# A minibinder for an ECF sigma factor

The target was a bacterial RNA polymerase sigma-24 subunit of the ECF subfamily: MSALFEKTRASTYDEDLALVERFLSGDQTAFEALYAKYYDKVFSIACGILVDHDEAADAVQEVFTLVYRHLGRFDRRSRFSTWLFRVAVNRSIQEARRHRHRWRNVELDETTAGAAPEEADTSDPKVQATLLRMVPADRALLVLFYWEELSLQEIADSLGCNVNAAKTRLYRARERFRMLYEGEA

The starting binder had 67 residues: MKFNDKEDFLKYVKEEYGVDMKKMSPEEFVEFLSSPKTSKWSRSKRRLAIFYFPLINGSDDVREKLR

This is the structural model for those sequences.
């Protein structure tokens, strides 16, 4: 179950748009509010695609620099988060392609999702190792859908394609993941 | 909780809950994840199950059917 910004529509007030308009009117604190609101999500997206926390931190910094500089060109008929996530995804993929760096380390001591109340966190290091072997665009699809839990519409918007194309690309990314996961002994 | 691979997880589910994910339809899987049996699963455990299921069953819309 995911809501593609239904909560924003249902609440009738677009907090993000109000902050964008305040910023464009000269109120710098409005950008700080947008940054604080979205930092963790942008960092999570970057970490999923880049894996390396230092590279993810650098990518996040570039994302918000780009957003700060180009917010005046944001199409306010669309949602700010849609545009922000597109910037975050594109920068993270571009950075992953540039590095071509591959991590095979088994030190996974801090990346645990928040502690579940009654059961220990669950992990599969083979999944992470396999994701690292995928081309960045495919890795992004799987991370966005299964870990960031974006809807197919949100993923399509972030990638600049329609929903049917996003579905097809996700299916193919899963099949490529499966071949790497099961085909390598 | 740490699993070496998909088969480790499937064995855990079978031993702990008496269900075989390999033999479930997508509808049965959604019902299982929505049931009281799994209501206390951590988010990471649920996410891993949802990720593994299409690797054995080929359905890519199961996540969107969950509440």
């Amino acid at each position: 179950m995911s809501a593609l910004f239904e909560k924003t529509r249902a609440s009738t007030y677009d907090e993000d748009l109000a902050l964008v308009e305040r910023f464009l009117s000269g109120d710098q604190t409005a950008f700080e509010a947008l940054y604080a609101k979205y930092y963790d999500k942008v960092f999570s997206i970057a970490c999923g695609i880049l894996v390396d926390h230092d590279e993810a931190a650098d990518a996040v910094q570039e994302v918000f620099t780009l957003v700060y500089r180009h917010l005046g060109r944001f199409d306010r008929r669309s949602r700010f988060s849609t545009w922000l996530f597109r910037v975050a995804v594109n920068r993270s993929i571009q950075e992953a392609r540039r590095h071509r760096h591959r991590w095979r380390n088994v030190e996974l001591d801090e990346t645990t999702a928040g502690a579940a109340p009654e059961e220990a966190d669950t992990s599969d290091p083979k999944v992470q190792a396999t994701l690292l072997r995928m081309v960045p665009a495919d890795r992004a699809l799987l991370v966005l859908f299964y870990w960031e839990e974006l809807s197919l519409q949100e993923i399509a918007d972030s990638l600049g394609c329609n929903v049917n194309a996003a579905k097809t690309r996700l299916y193919r990314a899963r099949e490529r993941f499966r071949m790497l996961y099961e085909g390598e002994a | 909780m740490k699993f070496n691979d998909k088969e480790d997880f499937l064995k855990y589910v079978k031993e702990e809950y008496g269900v075989d994910m390999k033999k479930m339809s997508p509808e049965e899987f959604v019902e299982f994840l929505s049931s009281p049996k799994t209501s206390k699963w951590s988010r990471s455990k649920r996410r891993l199950a949802i990720f593994y299921f299409p690797l054995i069953n080929g359905s890519d819309d199961v996540r969107e059917k969950l509440r």

The target site combined an extended loop (D121 to D124), an aromatic helical surface (F145, Y146, W147, F177 and Y181) and the charged residues E149, R174 and E182. The binder paired its N-terminal backbone with the loop, laid helix 3 across the aromatic surface and reached F145 with helix 4.

Below, residues numbered up to 67 are the binder's unless stated otherwise, and higher numbers are the target's. Each variant was made from, and compared with, the best design so far, called the template. The structures and binding effects, however plausible, were computed rather than measured.

## D5R+K45R+F51L

When D5R+K45R+F51L was introduced, the predicted complex was weaker. D5 and K45 had only grazed the target, whereas F51 in helix 3 had rested against V127, Y146, W147 and F177. Losing that ring was a plausible cause, but it was not isolated, and the variant could not be placed reliably.

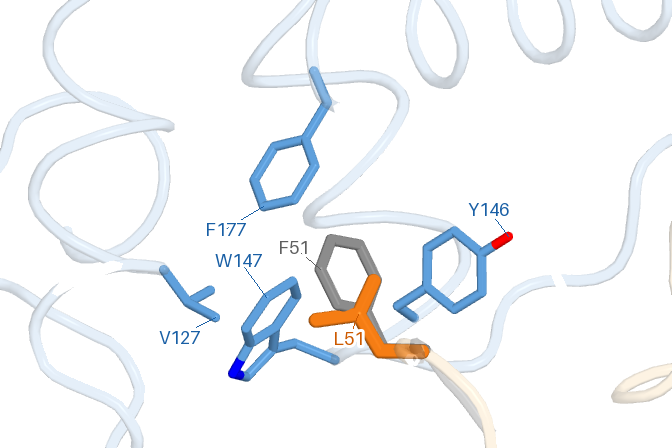
F51L is shown with the old side chain gray, the new one orange, and target V127, Y146, W147 and F177 blue. Throughout, dashed lines are the polar contacts of just the one model drawn; only those that persist from model to model count as bonds in the text.

## M1F+W41K+L55W

Carrying M1F+W41K+L55W, the binder formed a far weaker predicted interaction than the template. M1 had made backbone hydrogen bonds with D121 and S123, W41 had no steady contact, and L55 in helix 3 had touched F177 and R178. No dependable binding geometry emerged to show which change mattered.

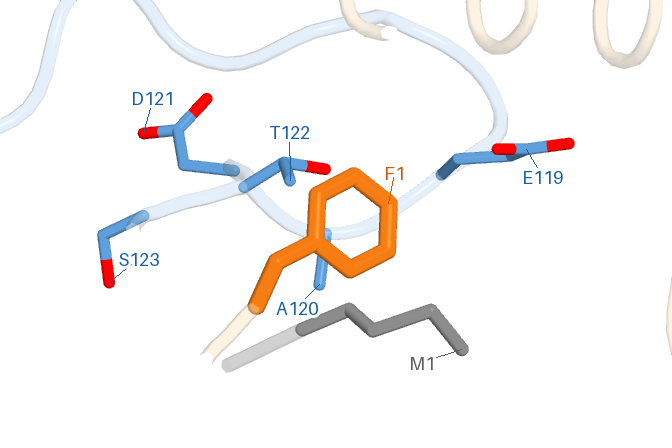
M1F is overlaid on the earlier pose beside target E119 to S123.

## R47N

The R47N variant seemed, in the model, to bind more strongly, and became the template. In helix 3, arginine had lain against W147 and formed a salt bridge with E149. Asparagine instead hydrogen-bonded to E149 and the Y146 backbone, while Y52 gained contacts with V127 and Y181. The shorter amide may have let the helix seat better, although R63 lost hydrogen bonds to the target backbone.

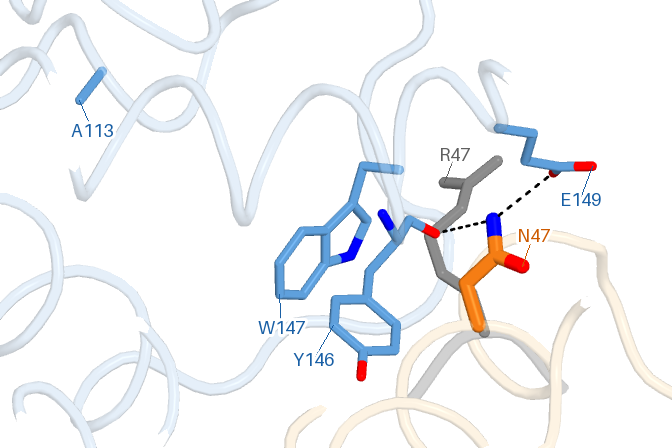
R47N is shown with target Y146, W147 and E149.

## M1H+L55W+R63M

With M1H+L55W+R63M in place, the binder was predicted to underperform the template. W55 extended its contacts to Y181 and E182, but H1 lost the backbone pairing with the target loop. In helix 4, M63 still touched F145 but lacked arginine's hydrogen bonds and E149 salt bridge. These polar losses may have outweighed the added packing.

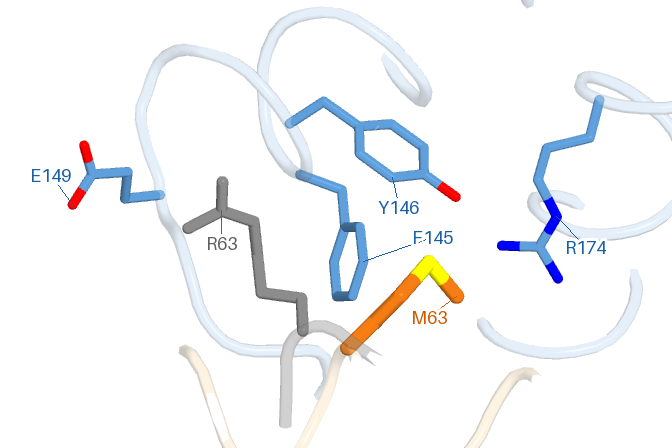
R63M is shown with target F145, Y146, E149 and R174.

## R43Q

Predicted binding after R43Q was better than the template's, and the change was kept. R43 in helix 3 had bonded to E149 and the W147 backbone, but lay near the target's positively charged K41. Glutamine held E149 through a neutral hydrogen bond, possibly relieving that repulsion.

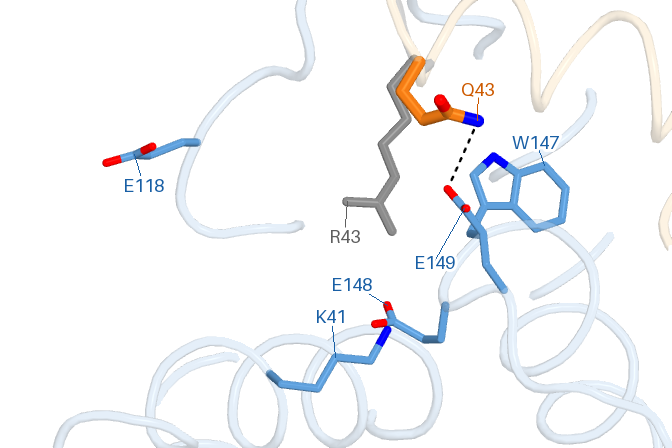
R43Q is shown with target K41, W147 and E149.

## S42N

Modelled engagement of the target by the S42N variant waned. This loop position kept its hydrogen bond to D121 and added packing there, but nearby S44 lost its bonds to D121 and T122. The larger side chain apparently disturbed its neighbour's polar network.

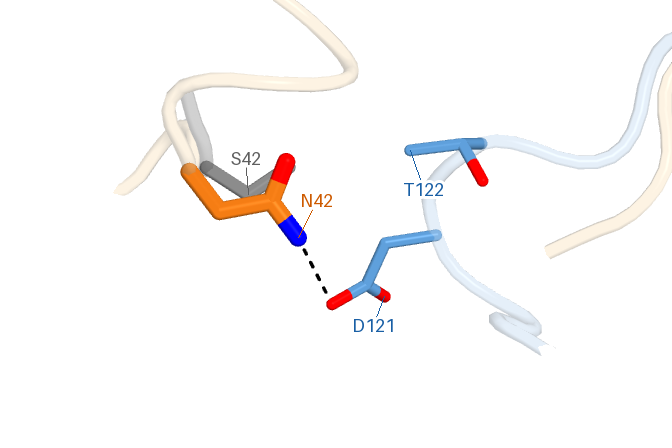
S42N is shown with target D121 and T122.

## V13L

When V13L was introduced, the computed complex was tighter, and the variant became the template. Neither residue at this helix 1 position contacted the target steadily. Elsewhere, N47 gained packing against E149 while R63 lost its salt bridge there. The contacts did not explain the gain, though leucine may have altered the binder's internal packing.

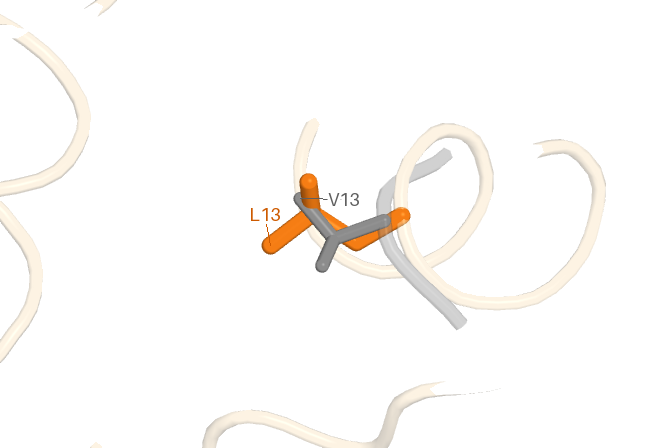
V13L is shown with no target residue close enough to draw.

## N4K

Carrying N4K, the binder formed a weaker modelled interaction than the template. Both residues in this N-terminal loop merely brushed D124, P125 and K126, so the contacts offered no clear explanation.

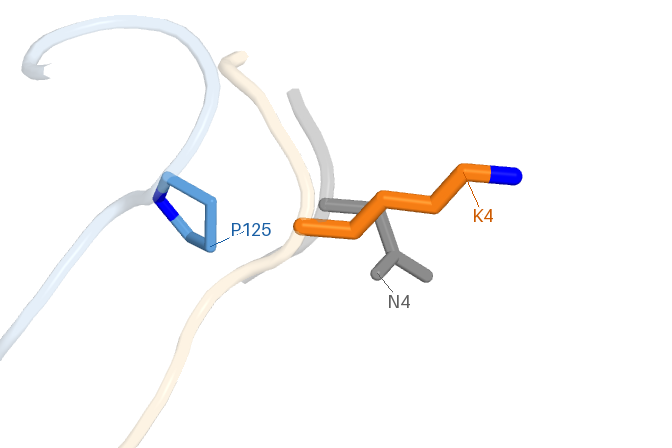
N4K is shown with target P125.

## R63P

The R63P variant was predicted to bind far less strongly than the template. Arginine had leaned on F145 and hydrogen-bonded to the Y146 backbone. Proline made no lasting contact, and D5, S44 and F51 also lost interactions. Lacking a backbone NH, proline may additionally have unsettled helix 4 in this template.

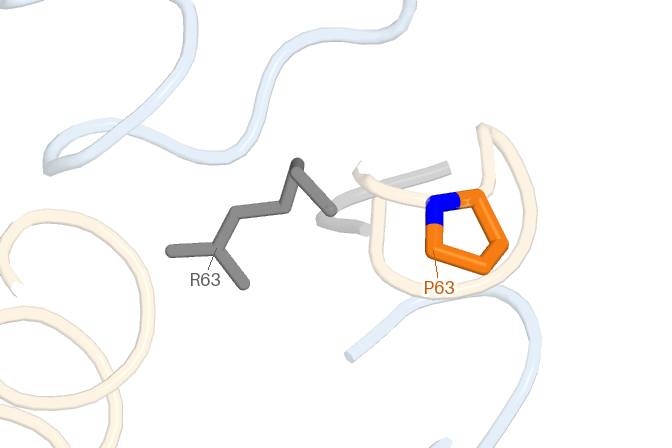
R63P is shown with the old binder overlaid on the new pose and no target residue close enough to draw.

## F3Y

With F3Y in place, the binder fell far short of the template in predicted binding. Y3 kept the backbone pairing with S123 but no longer rested on T122. M1 lost its bond to S123, and S44 its bonds to T122. The added hydroxyl seemingly upset the fit along the target loop, despite a new salt bridge between D61 and R174.

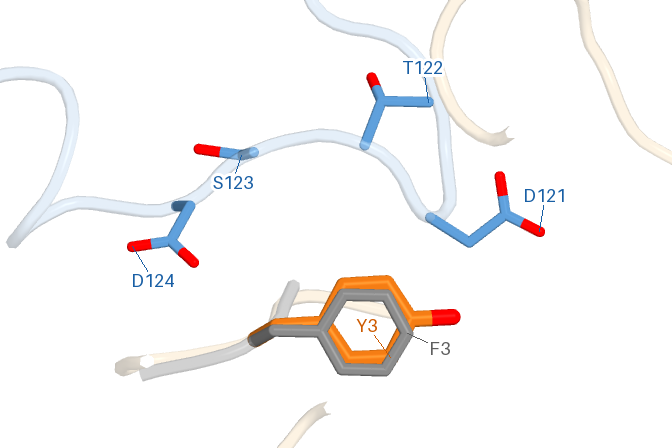
F3Y is shown with target D121 to D124.

## Q43K

Computed binding after Q43K was worse than the template's. Lysine retained glutamine's packing against E149 and added a salt bridge, so the contacts alone did not explain the decline. Exposed ion pairs often repay little of the cost of shedding water.

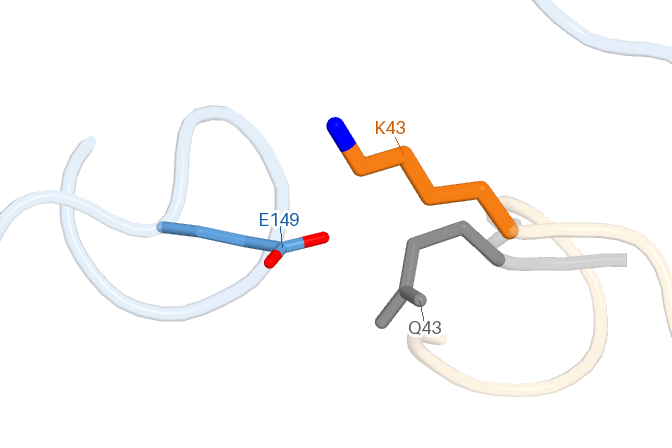
Q43K is shown with target E149.

## S25T+P54A+R63P

Predicted engagement by the S25T+P54A+R63P variant persisted essentially unchanged, and the template stayed. Loop position 25 made no steady contact before or after. In helix 3, A54 settled against Y146, which proline had scarcely reached. P63 now touched F145 and Y146, and L55, G58 and D60 gained contacts, while N47 lost hydrogen bonds. Since R63P alone had been costly, the other two changes apparently compensated.

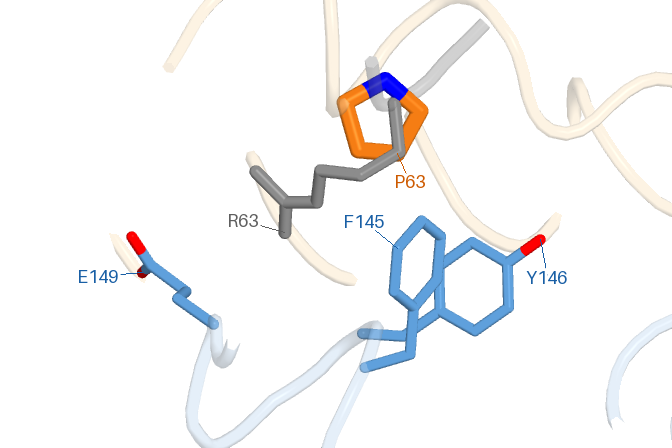
R63P is shown with target F145, Y146 and E149.

## S25T+Q43K+P54A

When S25T+Q43K+P54A was introduced, the predicted complex was tighter, and all three changes were carried forward. K43 formed a salt bridge with E149, A54 again met Y146, and the G58 backbone bonded to R174. D60 engaged F145 and Y146 as D61 released Y146. Because Q43K alone had been unfavourable, the gain probably depended on S25T+P54A. Direct contact made A54 the likelier contributor, but the pair was never separated.

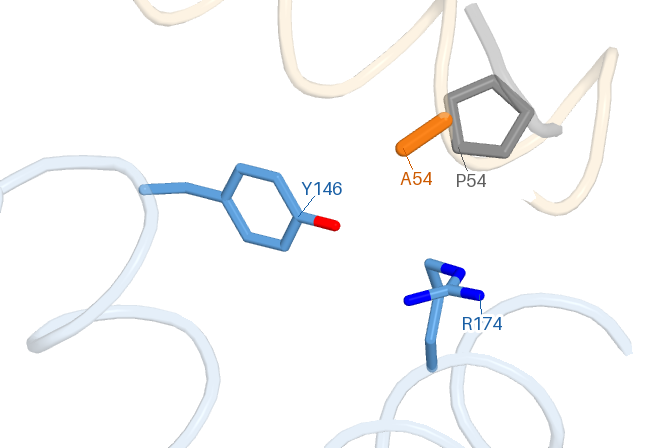
P54A is shown with target Y146 and R174.

## S42T+K43R+N47R

Carrying S42T+K43R+N47R, the binder formed a weaker computed interaction than the template. T42 kept the hydrogen bond to D121, and R43 the salt bridge to E149. R47 gave up Y146 while bonding to E149 and the W147 backbone, and Y52 lost its hydrogen bond to Y181. This partial reversal of R47N suggested, without proving, that arginine again hindered helix 3.

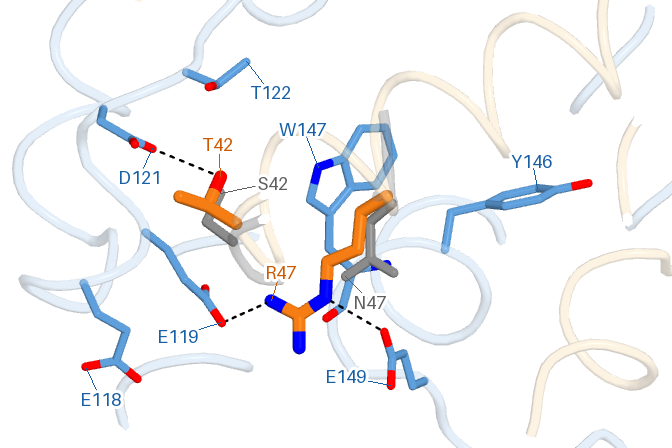
N47R and S42T are shown with target D121, T122, Y146, W147 and E149.

## A54L

The A54L variant seemed, in the model, to bind far less strongly than the template. Alanine had touched only Y146. Leucine also reached W147, R174 and F177, but the binder sat differently on the target. The original arrangement probably had too little room for the larger side chain.

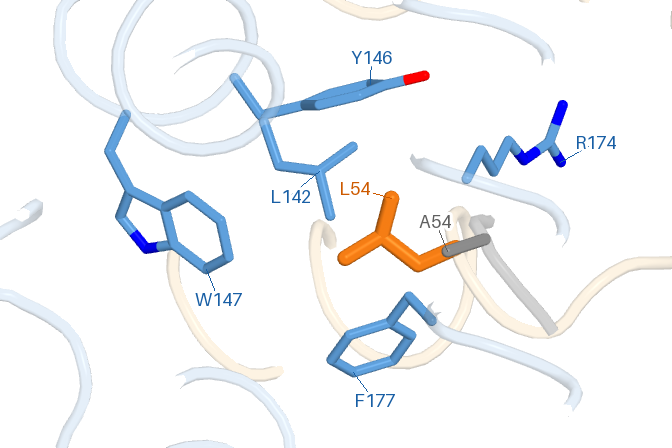
A54L is shown with the old binder overlaid on the new pose, beside target L142, Y146, W147, R174 and F177.

## K6F

With K6F in place, the binder was predicted to underperform the template. This helix 1 position kept its packing and backbone hydrogen bond with Y181 but forfeited the salt bridge to E182. S44, L55 and D60 also lost contacts. Lysine probably suited the site by offering a nonpolar stem to the ring and a charged tip to the acid.

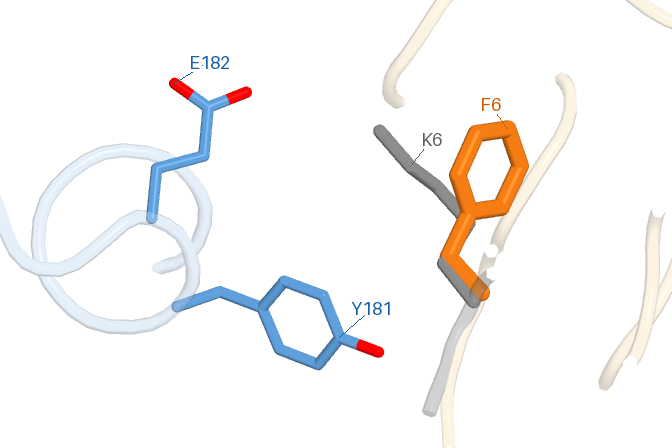
K6F is shown with target Y181 and E182.

## R46K+F51L+Y52F

Predicted binding after R46K+F51L+Y52F, all in helix 3, was worse than the template's. Position 46 made no steady contact either way. L51 kept its aromatic partners but traded L142 for V127, while F52, lacking a hydroxyl, lost the hydrogen bonds to D124 and Y181. Those bonds offered a plausible explanation, though the smaller residue at 51 could have contributed.

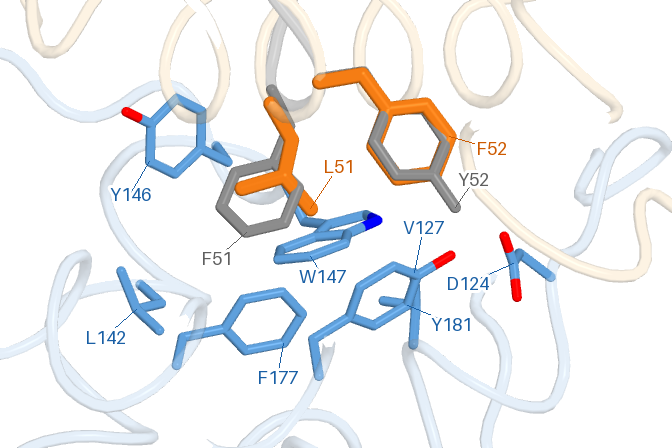
F51L and Y52F are shown with target D124, V127, L142, Y146, W147, F177 and Y181.

## The final design: V13L+S25T+R43K+R47N+P54A

The best design came from the S25T+Q43K+P54A variant. Its interface was modelled with confidence, and its predicted binding was far better than the starting binder's.

Its sequence was: MKFNDKEDFLKYLKEEYGVDMKKMTPEEFVEFLSSPKTSKWSKSKRNLAIFYFALINGSDDVREKLR

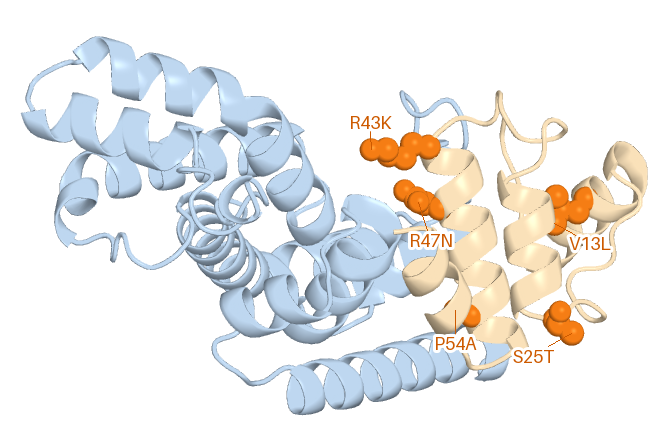
The final complex is shown with the target pale blue, the binder pale orange and the changed side chains as orange spheres.

## What the predictions favoured

Along the target loop, the predictions favoured backbone pairing through M1 and F3, with an unsubstituted phenyl ring at 3 and small serines at 42 and 44 bonding to D121.

Helix 3 carried the centre of the interface. Hydrophobic I50, F51 and L55 covered the target's aromatic surface, and the Y52 hydroxyl linked D124 and Y181, although none of these was changed alone. A short amide was preferred at 47, and the best design had a small alanine at 54.

Around this centre, the models favoured lysine at 6 for Y181 and E182, and arginine at 63 for F145 and the Y146 backbone. Leucine at 13 helped without steady target contact. Position 43 depended on context: glutamine fared best among single changes, and lysine was retained only alongside S25T+P54A.

The predictions argued against extra bulk at 3, 42 and 54, lysine at 4, phenylalanine at 6, arginine at 47 and proline at 63. An added salt bridge or broader packing did not ensure better predicted binding, particularly when existing hydrogen bonds were lost or the binder shifted.